A tyrosine stood out from a helix of the target, with leucine and valine side chains on one side and glutamates close by. The target was a CCA-adding enzyme C-terminal domain-containing protein from Geomicrobium sp. JCM 19038, and the binder was a 68-residue, three-helix miniprotein. All structures and effects on binding here were computed, not measured, and may be mistaken.

Target sequence: MPTDVELFYEGLVNHLTAENVHRAMTAQGRSRHKELVKRFNQLPIQSLRDLAITPTQMIKELHVKPGPWIQRLLHTLAVFVINKEIVNDKKLLLHKARELYDETSIT

Starting binder: SRELSAEQRRAVLGVLAAALSAILRAAREAARSGEPSEEVRRLSRLLERLQDENGLTYEEVVAEYRRQ

Computed backbone of the complex, before any changes:
């Protein structure tokens, strides 16, 4: 059984490549697929768009410049939410984003 | 098998680069603790499987990771 993070990443790829999932399915694979789809829909989020914070809000609230780091930080926040380490809440996500941003800037 | 479009390849590489980022974070945490990480092992296997299933190479994933 995959972890919630594994399910999240596989679910994202499956949405981008939907036909690949159907090609490989056996009867046992179809039953497991239904279970995994149900679990995926029960995750706290199903995409980065479900996060309570947006790229614009991060730039504005953290007083930082736009850049490629935004996407990476959003994915990291998503992992914390998927693992239920942080609730999907704007204030908590901003606090964590600041910590992660400062951590990468120190090195 | 069905080939990915150029747009699909870029999008999938973006997700796999994020998975690589999670692996590297877990690896840094494991190094600080001095213990092997089950998370590193599982995510690495997932990354390899998704690469193979979609005809993508580790070099492409690393390149995308560095671009982000």
């Amino acid at each position: 059984m995959p972890t919630d993070v594994e399910l999240f990443y596989e679910g994202l790829v499956n949405h981008l490549t939907a036909e690949n999932v159907h090609r490989a399915m056996t009867a046992q694979g179809r039953s497991r697929h239904k279970e995994l789809v149900k679990r995926f829909n029960q995750l706290p989020i199903q995409s980065l768009r479900d996060l309570a914070i947006t790229p614009t809000q991060m730039i504005k609230e953290l007083h930082v410049k736009p850049g490629p780091w935004i996407q990476r930080l959003l994915h990291t926040l998503a992992v914390f939410v998927i693992n239920k380490e942080i609730v999907n809440d704007k204030k908590l996500l901003l606090h964590k984003a600041r910590e992660l941003y400062d951590e990468t800037s120190i090195t | 098998s069905r080939e990915l479009s150029a747009e699909q390849r870029r999008a999938v590489l973006g997700v796999l680069a994020a998975a690589l980022s999670a692996i590297l974070r877990a690896a840094r945490e494991a190094a600080r603790s001095g213990e092997p990480s089950e998370e590193v092992r599982r995510l690495s296997r997932l990354l390899e499987r998704l690469q193979d299933e979609n005809g993508l190479t580790y070099e492409e994933v690393v390149a995308e990771y560095r671009r982000q």

Each mutant was made from the incumbent, the best design so far. Spelled-out residues are the binder's, and three-letter names denote the target's unless marked otherwise.

The first mutant changed valine 12 to isoleucine and tyrosine 65 to leucine. The valine, in helix 1, had rested on Val13, and the tyrosine, in helix 3, lay against Arg72 with a backbone hydrogen bond. The mutant seemed, in the prediction, to bind far less strongly than the incumbent. No reliable docking emerged, and neither change could be singled out.

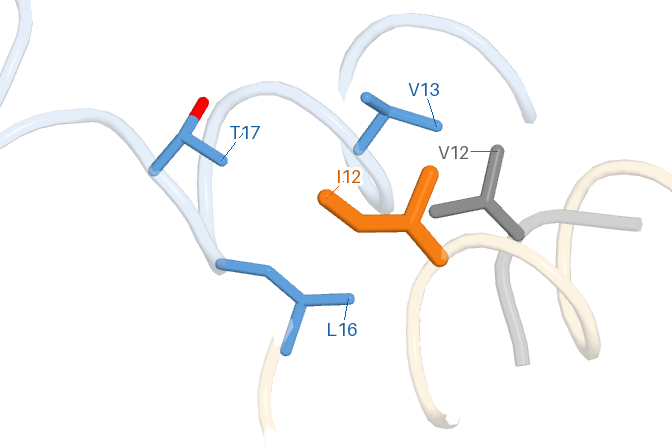
Valine 12 to isoleucine near Val13, Leu16 and Thr17, with the old side chain gray, the new one orange and target residues blue. These views use one predicted model apiece and draw its polar contacts as dashes; only those that persist from model to model count as bonds in the text.

Next came arginine 49 to tyrosine and arginine 67 to phenylalanine. The former, in helix 2, had a salt bridge to Glu10, while the latter only grazed Pro68. If tested, this mutant was expected to finish far behind. Its placement was uncertain, perhaps because tyrosine could not replace the charge pairing.

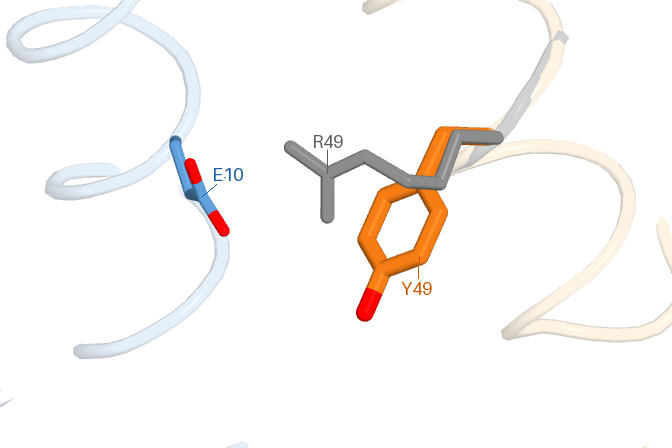
Arginine 49 to tyrosine beside Glu10.

Another mutant combined alanine 19 to leucine, arginine 25 to proline and valine 40 to alanine. The alanine had touched Tyr9, the arginine Thr76, and the valine nothing consistently. On predicted binding, the advantage went heavily to the incumbent. No convincing complex formed, and proline, which lacks a backbone amide hydrogen, may have disrupted helix 1.

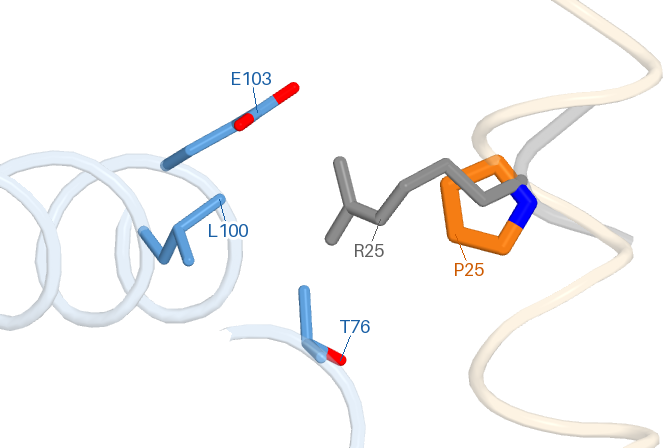
Arginine 25 to proline near Thr76, Leu100 and Glu103.

Arginine 42 to tyrosine was paired with leucine 50 to arginine, both in helix 2. Arginine 42 had hydrogen-bonded to the Met1 backbone, touched Thr3 and formed a salt bridge with Glu6, and the leucine lay against Glu10. Modelled binding appeared much weaker. The mutant found no settled position, possibly for want of that salt bridge.

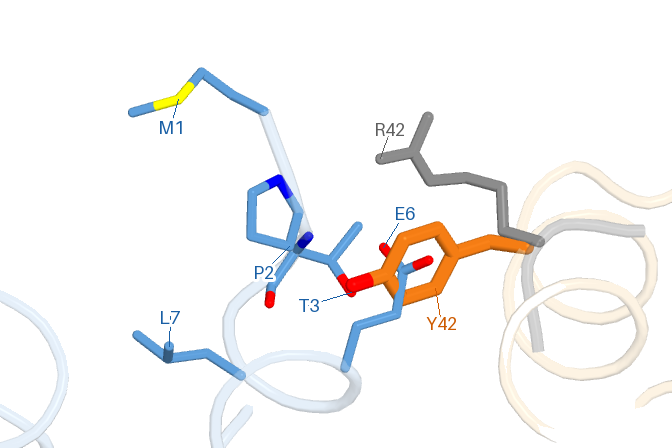
Arginine 42 to tyrosine near Met1, Thr3 and Glu6.

Serine 1 to glutamate and valine 15 to threonine then accompanied tyrosine 65 to leucine. The serine had brushed Arg23, the valine sat on Leu12 and Val13, and the tyrosine on Arg72. The prediction put this mutant well behind in any test. Its interface was unresolved, and threonine's hydroxyl may have suited the greasy patch poorly.

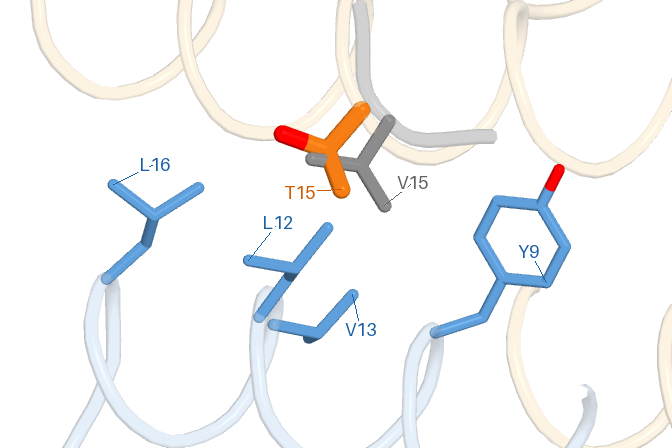
Valine 15 to threonine among Tyr9, Leu12, Val13 and Leu16.

Arginine 25 to proline returned with arginine 67 to alanine, altering the contact with Thr76 and the faint one with Pro68. The computed comparison strongly favored the incumbent. There was no dependable binding mode, and a proline within the helix was again the likelier cause.

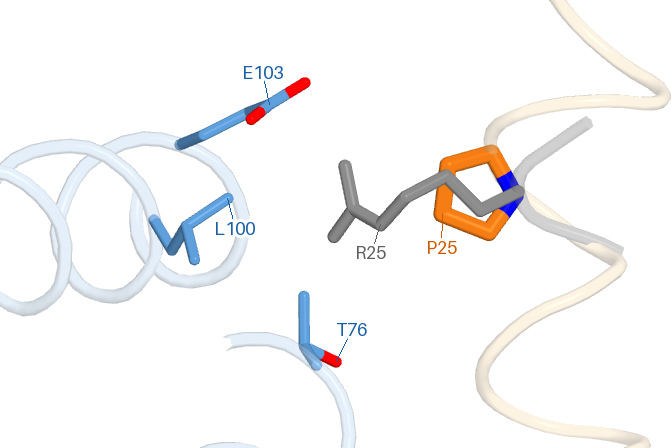
Arginine 25 to proline, with Thr76, Leu100 and Glu103.

Leucine 4 to asparagine came with arginine 67 to phenylalanine. The leucine, in the opening loop, had covered Thr17, and the arginine skimmed Pro68. This mutant looked set to bind far more weakly in the model. It could not be placed with confidence, perhaps because asparagine offered less nonpolar surface.

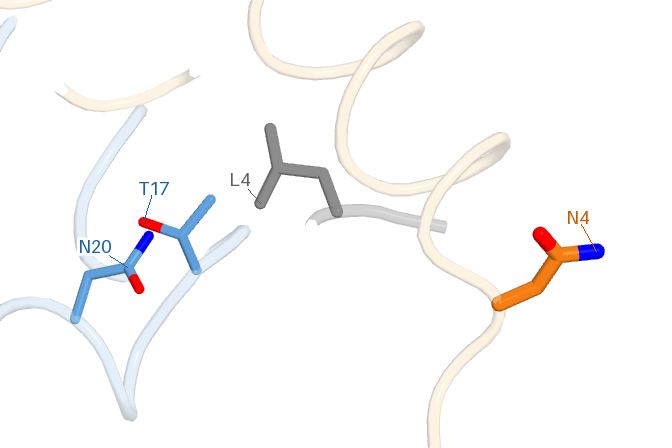
Leucine 4 to asparagine near Thr17 and Asn20.

Leucine 4 to glutamine was tried with asparagine 54 to threonine and glutamine 68 to methionine. Beyond the leucine's hold on Thr17, the old contacts were light: asparagine with Val13, Thr17 and Asn20, glutamine with Pro68, Trp69 and Arg72. A test was predicted to leave the mutant trailing badly. Docking was again doubtful, consistent with position 4 preferring a hydrophobic side chain.

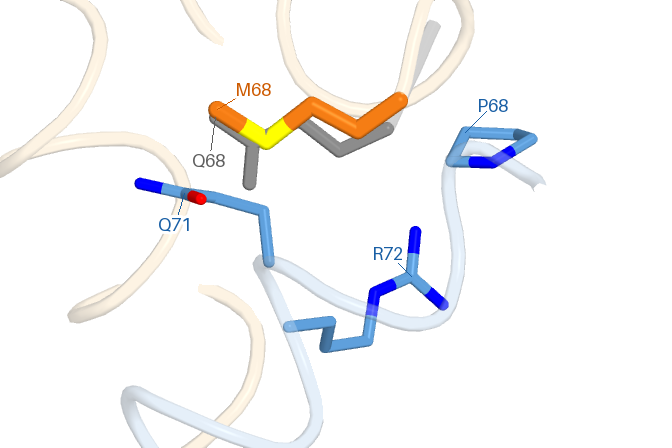
Glutamine 68 to methionine near Pro68, Gln71 and Arg72.

Alanine 11 to aspartate and arginine 49 to leucine joined glutamine 68 to methionine. The alanine had met Leu16, the arginine paired with Glu10, and the glutamine lay loosely by Pro68. The incumbent kept a wide lead in predicted binding. No clear interface remained, and either a charge against leucine or the missing salt bridge could have been responsible.

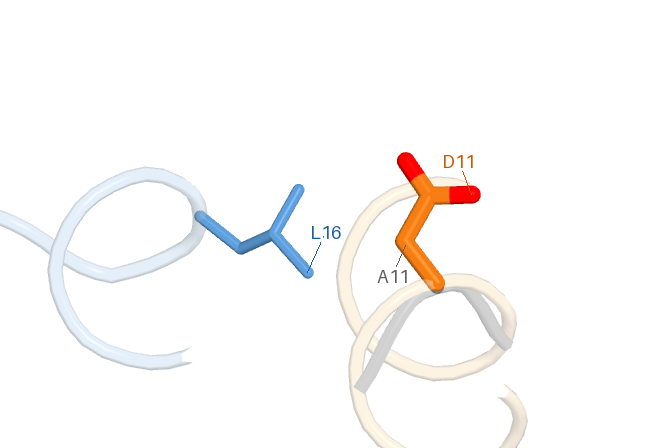
Alanine 11 to aspartate beside Leu16.

Alanine 22 to serine, where helix 1 touched Tyr9, was combined with arginine 67 to glutamate, near Pro68. Computed binding seemed far weaker. The arrangement was unreliable, possibly because a hydroxyl fitted poorly against the aromatic ring.

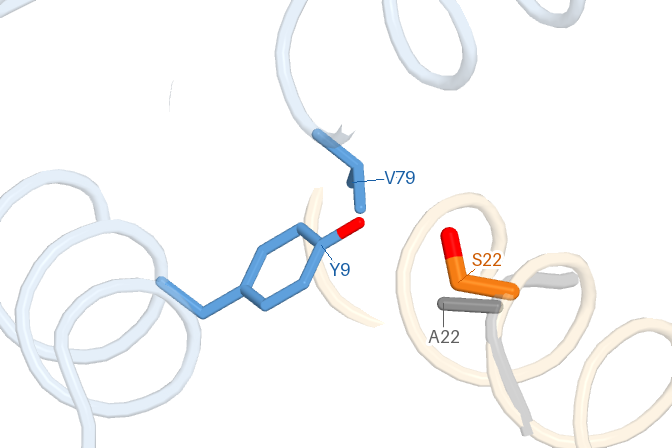
Alanine 22 to serine near Tyr9 and Val79.

Alanine 26 to methionine was made alone, at a helix 1 position with no lasting target contact. If tested, it was expected to fall far short of the incumbent. The model gave no trustworthy complex, which the contacts did not explain.

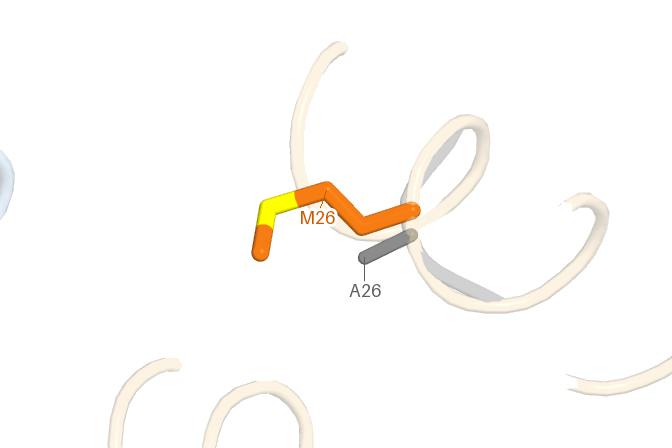
Alanine 26 to methionine, with no target residue close enough to draw.

Alanine 18 to glycine also stood alone. The alanine had touched His75 and made a backbone hydrogen bond to Tyr9. Predicted binding favored the incumbent by a large margin. No firm placement emerged, suggesting that this design needed the methyl group for contact or helix stability.

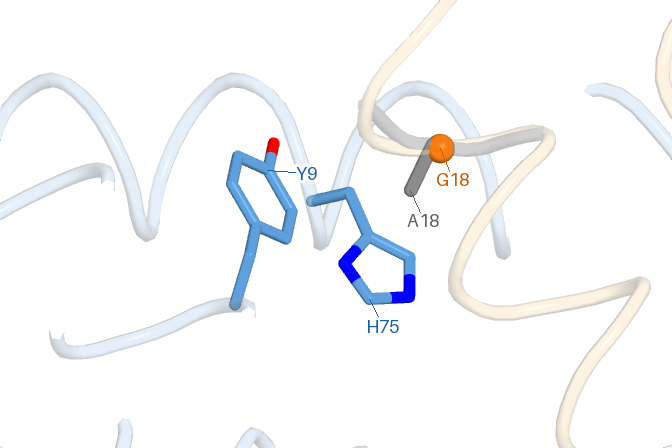
Alanine 18 to glycine near Tyr9 and His75.

Alanine 22 to valine revisited a neighboring contact with Tyr9. This mutant seemed, by prediction, to bind far more strongly, and it became the incumbent. Valine kept Tyr9 and reached Val79, probably filling nonpolar space that alanine had left open. Elsewhere, glutamate 3 gained a backbone hydrogen bond to Asn20, and leucine 43 settled against Val5 and Glu6.

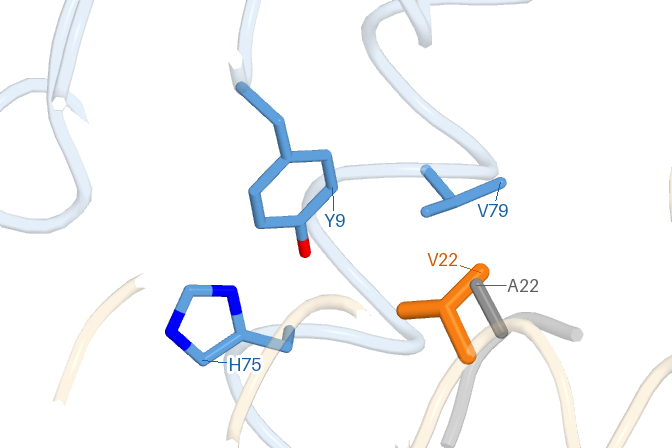
Alanine 22 to valine among Tyr9, His75 and Val79.

Onto that design went glutamate 3 to arginine, arginine 25 to phenylalanine and tyrosine 65 to arginine. The old residues had engaged Asn20, Thr76 and Arg72, respectively. In a test, the mutant was expected to come out ahead, so all three changes were kept. Arginine 3 had no regular partner, but phenylalanine spread across Thr76, Phe80 and Leu100, and valine 22 added His75. Arginine 65 retained the Arg72 contacts despite their like charges and hydrogen-bonded to Thr107. Burying the ring plausibly helped, though the credit could not be divided.

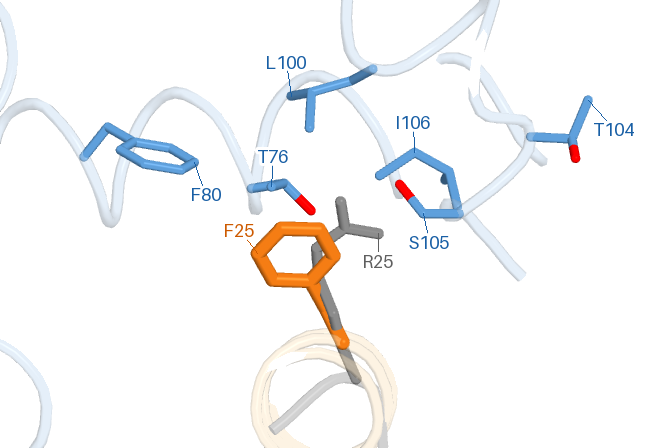
Arginine 25 to phenylalanine near Thr76, Phe80 and Leu100.

The next mutant carried alanine 11 to isoleucine, arginine 32 to asparagine and leucine 46 to lysine. The alanine had adjoined Leu16, the arginine barely reached Glu103 and Ser105, and the leucine lay along Glu6 and Glu10. The modelled advantage went decisively to the incumbent. The mutant had no credible placement, even with acidic partners available to lysine. Crowding at position 11 or lost packing at 46 might have been the reason.

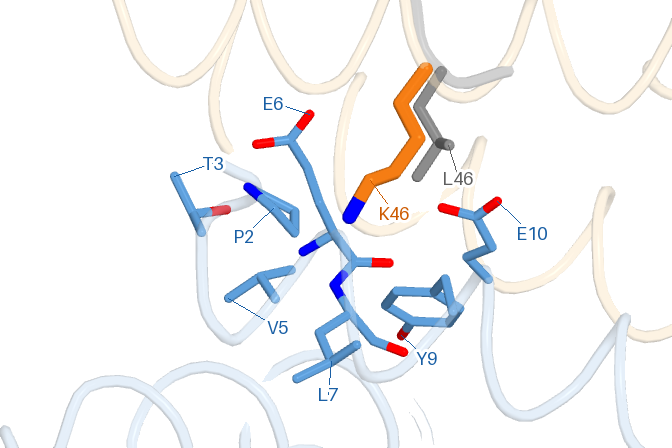
Leucine 46 to lysine near Glu6, Tyr9 and Glu10.

Phenylalanine 25 to glutamate altered only the ring lying on Thr76, Phe80 and Leu100. Predicted binding appeared far weaker. Glutamate scarcely reached Thr76. Although serine 21 now met Arg72, valine 22 lost Tyr9, leucine 43 lost Glu6 and arginine 65 lost its backbone bond to Arg72. The ring had apparently steadied the wider interface through a patch ill suited to a carboxylate.

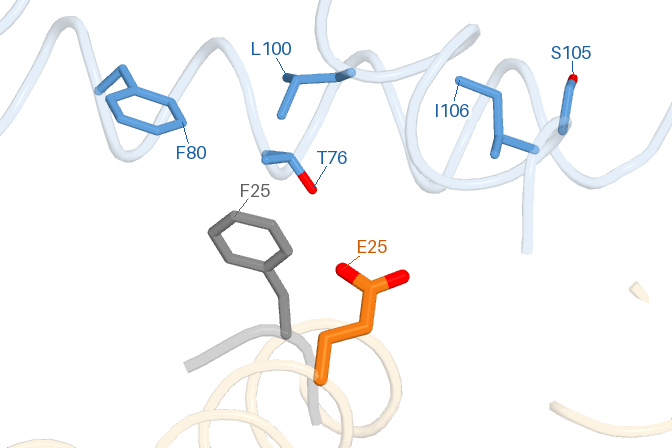
Phenylalanine 25 to glutamate near Thr76, Phe80 and Leu100.

Alanine 18 to glycine was then paired with alanine 19 to leucine, where the incumbent touched His75 and Tyr9, respectively. If tested, this mutant was predicted to finish ahead, and both changes were kept. Glycine only brushed those two residues, while leucine lay on Tyr9. Valine 15 gained Tyr9, serine 21 Arg72 and glutamine 68 Gln71, whereas arginine 42 left Thr3 and leucine 50 left Glu10. Both changes had appeared in losing mutants, so context seemed to matter. Glycine may have made room for closer packing around leucine, or the improved interface may simply have tolerated it.

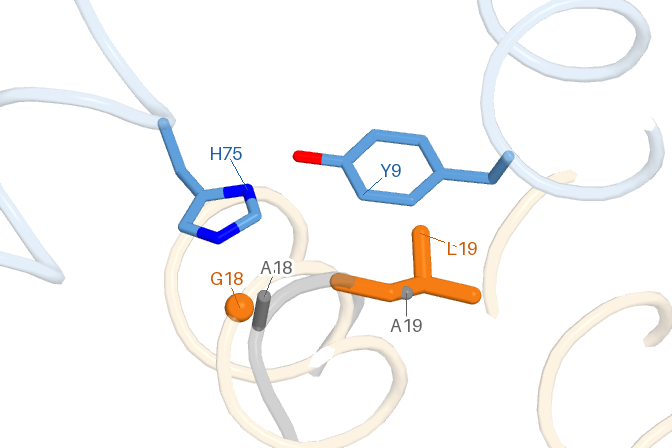
Alanine 18 to glycine and alanine 19 to leucine near Tyr9 and His75.

That mutant was the best overall, with a confidently modelled interface and predicted binding far stronger than at the start. It carried arginine 3, glycine 18, leucine 19, valine 22, phenylalanine 25 and arginine 65.

Final binder: SRRLSAEQRRAVLGVLAGLLSVILFAAREAARSGEPSEEVRRLSRLLERLQDENGLTYEEVVAERRRQ

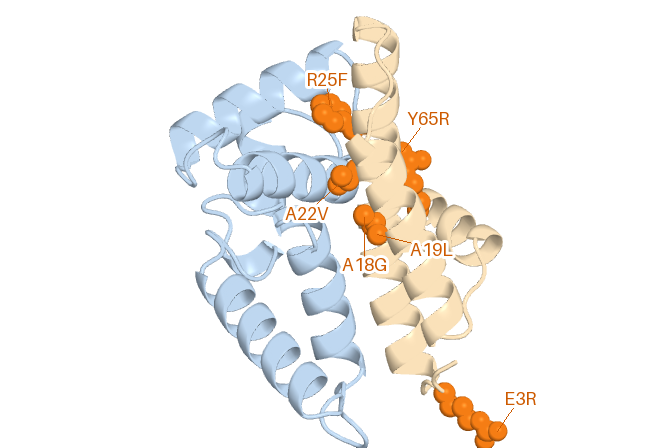
The final complex, with the target pale blue, the binder pale orange and the changed side chains as orange spheres.

For this target, the predictions favored a hydrophobic face on helix 1: valine 15, leucine 19 and valine 22 around Tyr9, with valine 22 extending to His75 and Val79, and phenylalanine 25 over Thr76, Phe80 and Leu100. Positions 22 and 25 had the clearest support from single changes. Leucine 4, alanine 11 and valine 12 continued the nonpolar contact across Thr17, Leu16 and Val13. Around the edge, the favored design set arginines 2, 42 and 49 against Glu19, Glu6 and Glu10, while arginines 28 and 65 hydrogen-bonded to the target's tail.

The predictions argued against glutamate at 25, methionine at 26 and glycine at 18 on its own in the starting design. Less certainly, since these changes came in combinations, they discouraged proline in helix 1, polar side chains on the hydrophobic face and removal of the salt bridges from helix 2.